Side-chain replacements in an antibody Fv modelled against a DUF6894 protein

The target is a DUF6894 domain-containing protein from an unclassified Mesorhizobium, and the sequence used may represent just one domain of it.

Target sequence: MPRYFFDFHNDGEESTDDEGSEWESQQDAIDEAVRALVEITRELLPGTQQKELALRVFDDARGPVATATIRFEVTT

The binder is an antibody Fv with a heavy chain (HC) and a light chain (LC), each numbered sequentially. Binder residues carry a chain label throughout, and residues without one belong to the target.

Starting design: VH: EVQLQQSGAELVRPGALVKLSCKASGFPNGLYREHWVKQRPEQGLEWIGWIGMFSGRTIYDPRFRGKASITADTSSNTAYLQLSSLTSEDAAVYYCATRALFDGGSPLYWGQGTTLTVSA VL: DIQMTQSPSSLFASLGGKVTITCKASQDISDYLAWFQHKPGKGPRLLIHYASTLKPGIPSRFSGSGSGRDYSFSISNLEPEDIATYYCLQYGNELTFGGGTKLEIK

The predicted pose of the binder on its target:
Amino acid sequence: MPRYFFDFHNDGEESTDDEGSEWESQQDAIDEAVRALVEITRELLPGTQQKELALRVFDDARGPVATATIRFEVTT
Amino acid sequence: EVQLQQSGAELVRPGALVKLSCKASGFPNGLYREHWVKQRPEQGLEWIGWIGMFSGRTIYDPRFRGKASITADTSSNTAYLQLSSLTSEDAAVYYCATRALFDGGSPLYWGQGTTLTVSA
Amino acid sequence: DIQMTQSPSSLFASLGGKVTITCKASQDISDYLAWFQHKPGKGPRLLIHYASTLKPGIPSRFSGSGSGRDYSFSISNLEPEDIATYYCLQYGNELTFGGGTKLEIK
């Protein structure tokens, strides 16, 4: 199965996925990025008024596939 | 593949304080929670709490508040469990366990366990 | 707090037989349920996660099923090395263990 990499962005901080994981399709990898972002968001909330989180998906050649992003804001 | 290496066995006195460690390797990008679990002889597994390795957030089981303190050094991918005011009830095997936040192939990985003995 | 009720607490079985263990959650856990094997002197060994997904390298005679609040775990064609204590675990939020099932062979 093809291998995909998921780099994480948290309000300007980046962490690189050096190991990756195998997915049957590009769409499956994208769907996992979305699912993981939901989990991360639940961990960070409540307790912040503004947050930007993203998972950047790359293929085996570090070619960009997609970016899933969540932006959260409380305005008063 | 995620691998967890726990610190060695500890023999401590009642009333003392101990700090156990769990170093993780082979995981992607720090997106995981590190859990601590207690196992006394003839008893089941008890969840102590977790720390989010990317957030620093901690959550504890109410039974362990005041007893346990979980911290982490994210630069070394190491989590710590500190136990205070030790008694014979704290003598157990302590496991760390990792839950990655990705769903695909994200089993709960376990360390080998650290035996804590409390003796006068 | 989510509670997990695991049944039975102990089992006796024969080699080559089949056993079934159940876990019931106090609320819907959306398939965030794992099954572990635990033997004295060793760390727990993951068998099944996400209710029914077999970990790579685990024999297919281990299986899991269920959804919502009600989950089952089975071992078919029992072998001597299957003597252990088995736990269910919900992991969607805080970890909550079932009480364990001690499997013995007569």

The site spans a helical face from Glu32 to Leu44, together with neighbouring strands and loops. Hydrophobic residues, including Phe6, Phe8, Ala36, Ile40 and Leu55, lie among charged ones such as Glu32, Arg35, Glu39 and Glu43. All structures here are computed, so every effect on binding is a prediction and has not been measured. Each variant is built on and compared with the reference, meaning the best design up to that point.

1. The first variant is HC F54Y+R57Q, in CDR-H2. HC Phe54 rests against Phe8, Ile40, Glu43 and Leu44, while HC Arg57 hydrogen-bonds to the Glu43 backbone. The variant is predicted to bind more tightly and becomes the reference. HC Tyr54 stays against Phe8, Ile40 and Leu44 and adds a hydrogen bond to Asn10, whereas HC Gln57 simply leans on Glu43. HC Phe102 and HC Asp103 lose contact with Glu32. A ring with a polar tip plausibly suits the edge of a hydrophobic patch, although neither replacement can be credited alone.

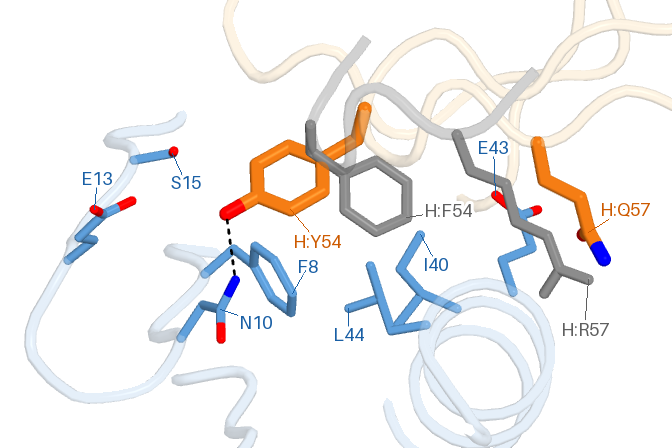
HC F54Y+R57Q near Phe8, Asn10, Ile40, Glu43 and Leu44, with old side chains in gray, new ones in orange and target residues in blue. In every panel, a dashed line is a polar contact in that particular model; the text goes by what most predictions agree on, which may be fewer bonds.

2. HC R33F+R99K alters HC Arg33 in CDR-H1, which forms a salt bridge with Glu43, and HC Arg99 in CDR-H3, which lies near the similarly charged Arg35. Predicted affinity is far lower, and the Fv cannot be placed reliably on the target. Phenylalanine offers a carboxylate no polar partner, which may be the cause, but the shorter lysine could also contribute.

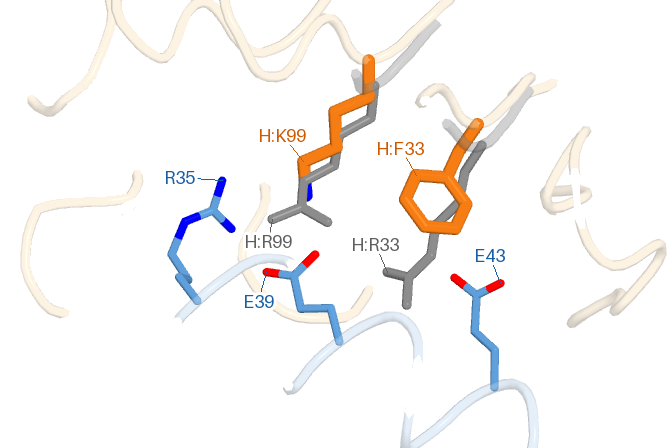
HC R33F+R99K laid onto the reference pose, with Arg35, Glu39 and Glu43.

3. In HC N29L + LC Y32D, the original HC Asn29 hydrogen-bonds to the Phe6 backbone, and LC Tyr32 only grazes Arg35. The modelled interaction gets much weaker, and no dependable binding geometry emerges. Leucine cannot make the side-chain hydrogen bonds of asparagine, and aspartate brings negative charge towards a largely acidic site. Either could be responsible.

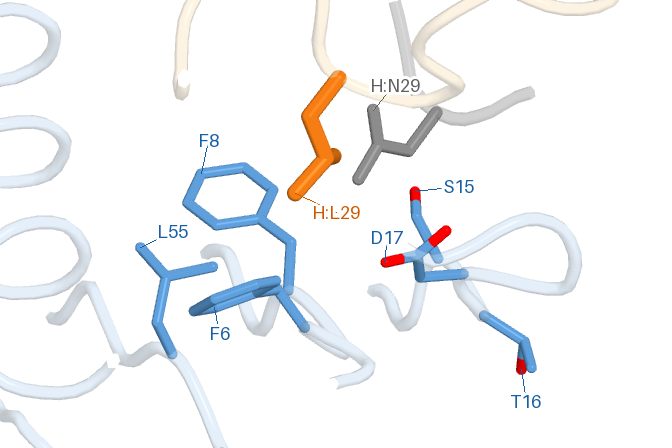
HC N29L with Phe6, Phe8, Ser15, Thr16, Asp17 and Leu55.

4. HC L31S replaces a CDR-H1 leucine that sits against Phe8 and Ile40. This is predicted to weaken binding greatly, and the arrangement of the complex becomes uncertain. Serine is small and polar, so it probably leaves uncovered a hydrophobic surface that leucine buries.

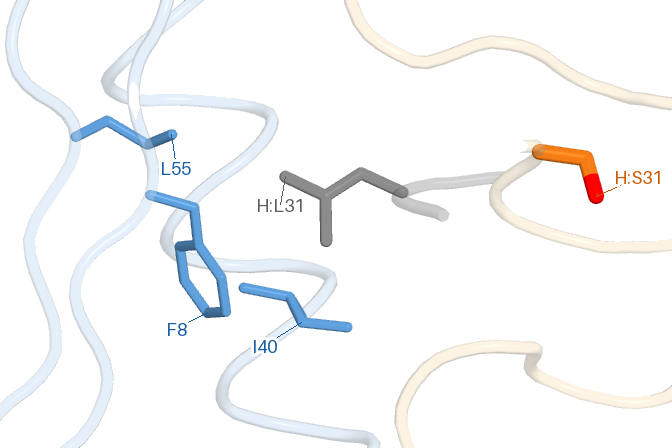
HC L31S superposed on the reference pose, beside Phe8, Ile40 and Leu55.

5. HC R33Y exchanges the arginine paired with Glu43 for tyrosine. The variant is predicted to bind far more weakly and has no well-defined position on the target. Although its hydroxyl can donate a hydrogen bond, the rigid ring may fit poorly beside the glutamate. The result does not separate the effect of shape from that of lost charge.

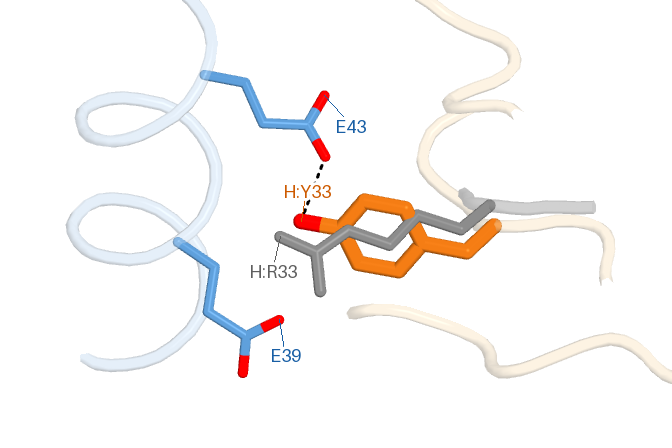
HC R33Y beside Glu39 and Glu43.

6. LC Y50N changes a CDR-L2 tyrosine that has no persistent contact with the target. Predicted affinity is essentially unchanged, and the reference is retained. LC Asn50 also stays clear of the target, which probably explains the tolerance. The backbone hydrogen bond from HC Asp103 to Glu32 returns without evident benefit.

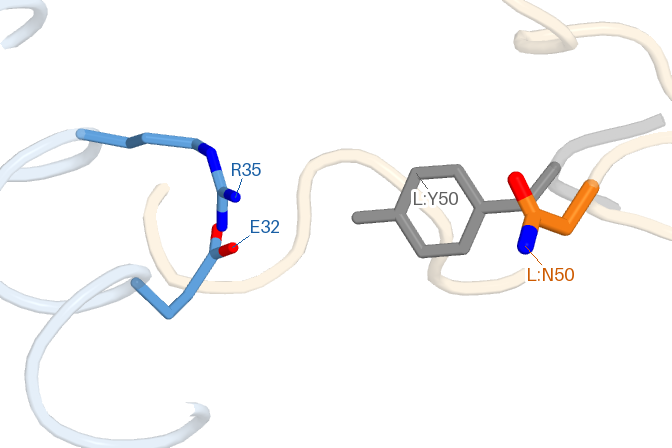
LC Y50N shown with Glu32 and Arg35.

7. HC N29S+L31P replaces both the asparagine bonded to the Phe6 backbone and the leucine lying against Phe8 and Ile40. Binding is predicted to be much weaker, with no trustworthy model of the complex. Serine may be too short to reach the backbone, and proline may distort CDR-H1 while covering less surface. Variant 4 suggests that losing the leucine could be enough.

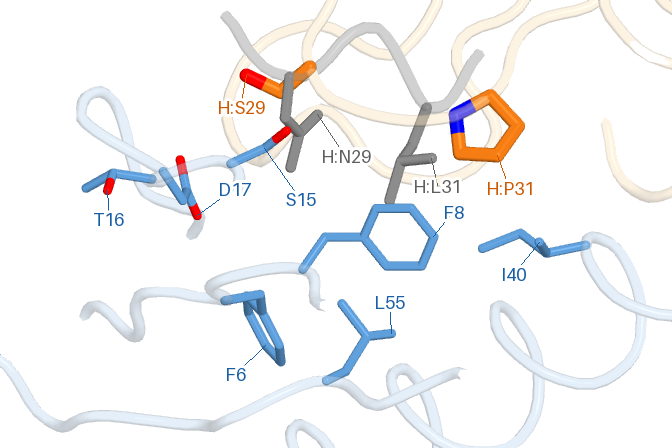
HC N29S+L31P with Phe6, Phe8, Ser15, Asp17, Ile40 and Leu55.

8. HC F102I acts in CDR-H3, where the phenylalanine contacts Phe6, Ala36 and Leu55. The modelled interaction gets stronger, and this variant is adopted as the reference. HC Ile102 keeps Phe6 and Ala36 but gives up Leu55, while HC Asp103 regains its backbone hydrogen bond to Glu32. The compact side chain may let the loop settle better against the helix. The restored bond is unlikely to be the whole reason, since it also appears in variant 6.

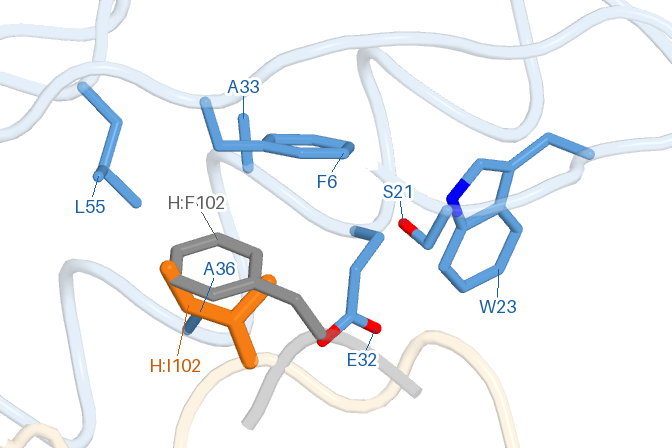
HC F102I among Phe6, Trp23, Glu32, Ala36 and Leu55.

9. HC L31V+R33I places β-branched residues in CDR-H1. In the reference, HC Leu31 covers Phe8 and Ile40, and HC Arg33 now forms salt bridges with Glu39 and Glu43. Predicted affinity falls sharply, and the orientation of the Fv is unresolved. Valine has less reach than leucine and isoleucine cannot hydrogen-bond to glutamates, so both replacements are plausible causes.

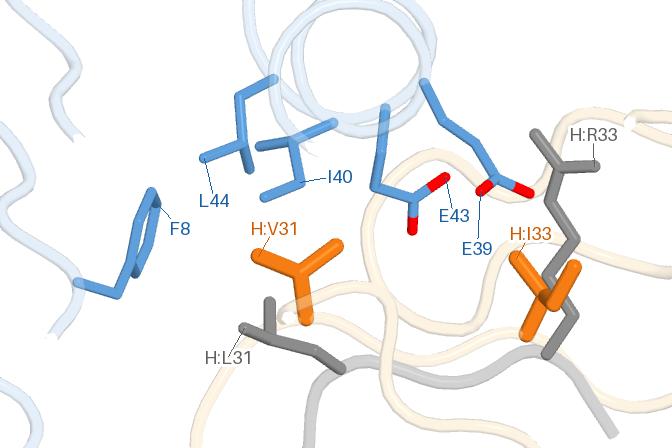
HC L31V+R33I near Phe8, Glu39, Ile40, Glu43 and Leu44.

10. HC L31W enlarges the side chain that meets Phe8 and Ile40. The replacement is predicted to weaken binding substantially. HC Trp31 keeps these partners and reaches Leu44, but HC Tyr54 loses Phe8 and HC Arg33 comes close to the positive Arg42. The indole seems to crowd its neighbours. Taken with serine, this suggests that the position needs a hydrophobic residue of about leucine's size.

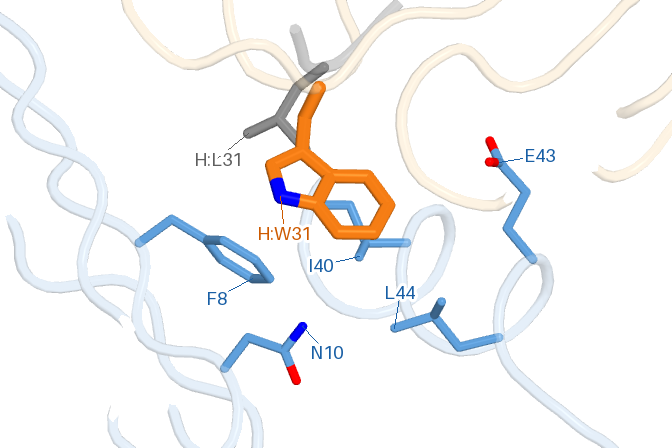
HC L31W with Phe8, Asn10, Ile40, Glu43 and Leu44.

11. HC Q57T shortens a CDR-H2 residue that by now only brushes Glu43. The variant is predicted to bind more weakly. HC Thr57 makes no lasting target contact, and HC Leu31 parts from Ile40. So marginal a position may act indirectly, perhaps through the shape of its loop.

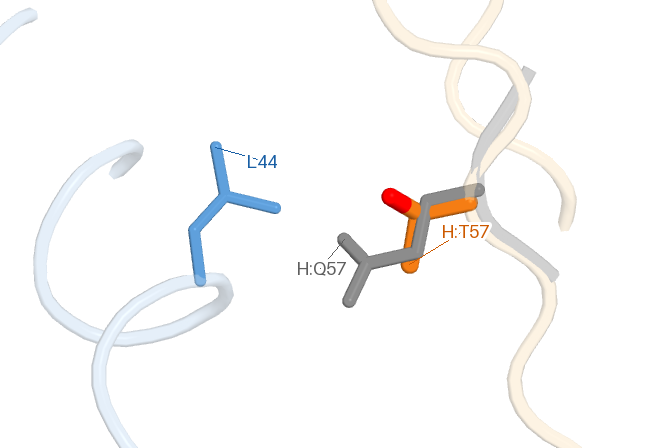
HC Q57T near Leu44, with the reference laid onto the variant's pose.

12. HC D103G removes the side chain of a CDR-H3 residue whose backbone hydrogen-bonds to Glu32. Predicted affinity is lower. HC Gly103 preserves that bond and HC Ile102 gains Ile40, so the contacts do not account for the decline. Glycine may make the loop more flexible and costlier to order.

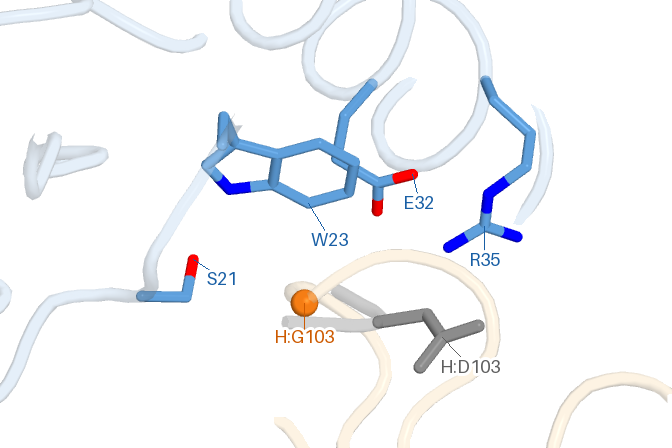
HC D103G beside Ser21, Trp23, Glu32 and Arg35.

13. HC P28T+G105R alters positions in CDR-H1 and CDR-H3, neither of which holds a steady contact in the reference. Together the replacements are predicted to strengthen binding, and both are carried forward. HC Thr28 remains off the target, while HC Arg105 hydrogen-bonds to the Glu22 backbone and lies against Trp23. HC Ile102 picks up Ile40, although HC Asp103 loses its bond to Glu32 and sits near that residue's negative charge. Arginine is well suited to meeting a backbone carbonyl and an aromatic ring, making it the likelier contributor, but it is not tested alone.

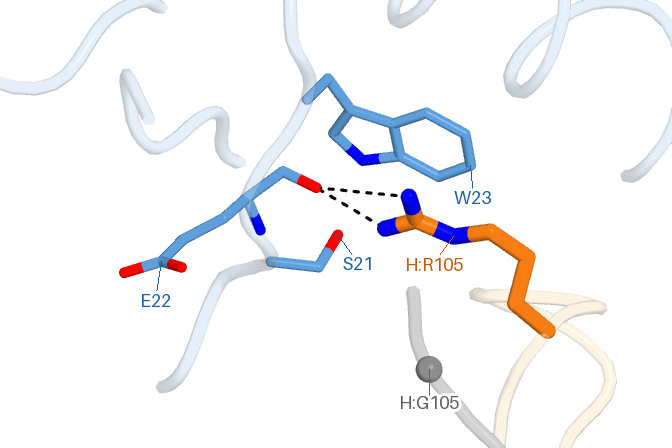
HC G105R with Ser21, Glu22 and Trp23.

14. HC R33Q substitutes glutamine for the arginine that bridges Glu39 and Glu43. The modelled interaction gets stronger, making this the new reference. HC Gln33 hydrogen-bonds to Glu43, and the salt bridges from this position are gone. Positive charge therefore appears dispensable here, at least in this background. Unlike the phenylalanine, tyrosine and isoleucine tried earlier, glutamine is both flexible and polar, and it may be cheaper to bury than arginine.

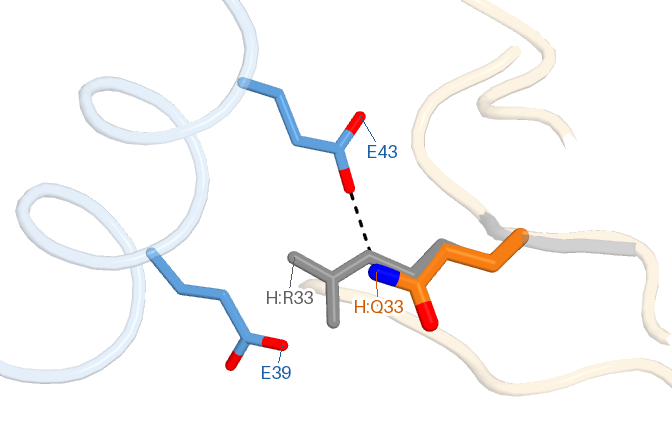
HC R33Q beside Glu39 and Glu43.

15. In HC G52S+D103G, the original HC Gly52 scarcely meets Glu43, while HC Asp103 rests on Ser21 and Trp23, close to Glu32. The variant is predicted to bind much more weakly. New hydrogen bonds nonetheless join HC Ser52 to Glu43, the HC Gly103 backbone to Ser21 and Glu32, and LC Tyr32 to Glu32. LC Glu94 also pairs with Arg42, and HC Ile102 reaches Phe8. Against this, HC Leu101 loses Glu39, HC Gly104 its bond to Glu32, and HC Arg105 its bond to Glu22. A rearranged CDR-H3 would fit variant 12, though the serine may share responsibility.

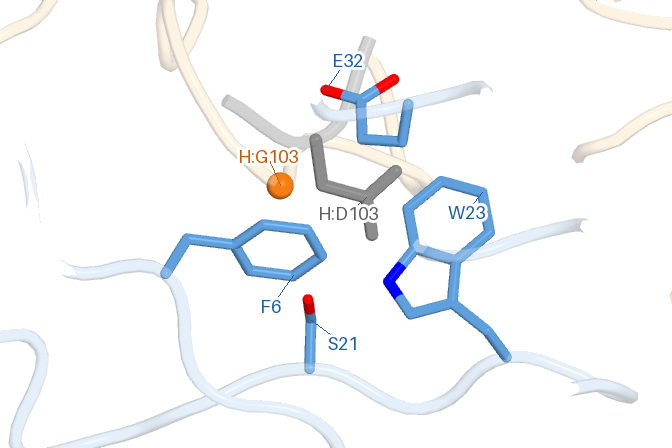
HC D103G with Phe6, Ser21, Trp23 and Glu32.

16. LC N93A trims a CDR-L3 asparagine that lightly touches Arg42. Predicted affinity stays about the same, and the reference stands. LC Ala93 has no consistent target contact, suggesting that the original one contributes little.

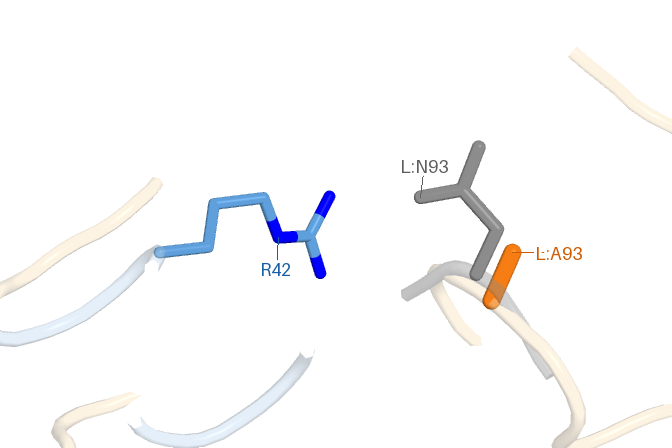
LC N93A near Arg42.

The best design overall is variant 14, which carries HC P28T+R33Q+F54Y+R57Q+F102I+G105R and the original LC. It is predicted to bind far more tightly than the starting design, and its interface is modelled with confidence.

Final design: VH: EVQLQQSGAELVRPGALVKLSCKASGFTNGLYQEHWVKQRPEQGLEWIGWIGMYSGQTIYDPRFRGKASITADTSSNTAYLQLSSLTSEDAAVYYCATRALIDGRSPLYWGQGTTLTVSA VL: DIQMTQSPSSLFASLGGKVTITCKASQDISDYLAWFQHKPGKGPRLLIHYASTLKPGIPSRFSGSGSGRDYSFSISNLEPEDIATYYCLQYGNELTFGGGTKLEIK

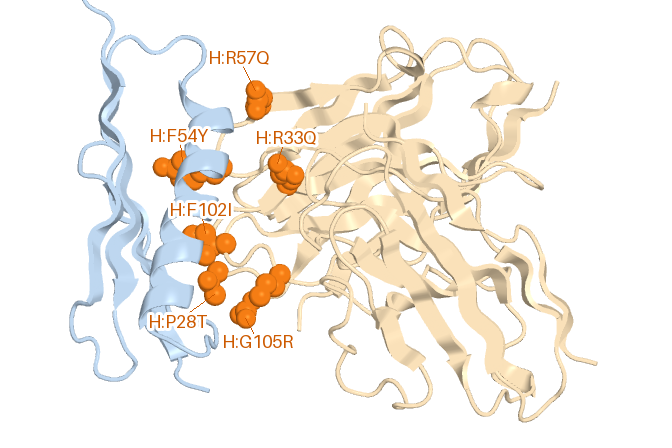
The whole final complex, with the target in pale blue, the binder in pale orange and side chains that differ from the start as orange spheres.

The predictions favor an HC interface built around moderately sized hydrophobic residues: HC Leu31 on Phe8, HC Leu101 on Glu39 and Ile40, and HC Ile102 on Phe6, Ala36, Ile40 and Leu55. Glu43 is best served by a flexible hydrogen-bond donor, HC Gln33, alongside HC Trp50 and HC Ser55, while HC Arg99 supplies a salt bridge to Glu39. At the margins, the favored design has HC Tyr54 spanning Phe8, Leu44 and Asn10, and HC Arg105 reaching Glu22 and Trp23, although each arrives with a second replacement. The models disfavor a small polar or very bulky residue at HC 31, threonine at HC 57 and glycine at HC 103. Aromatic or nonpolar residues at HC 33 and replacement of HC Asn29 also warrant caution, though most of that evidence comes from paired changes. LC 50 and LC 93 tolerate the replacements tried, with no predicted gain.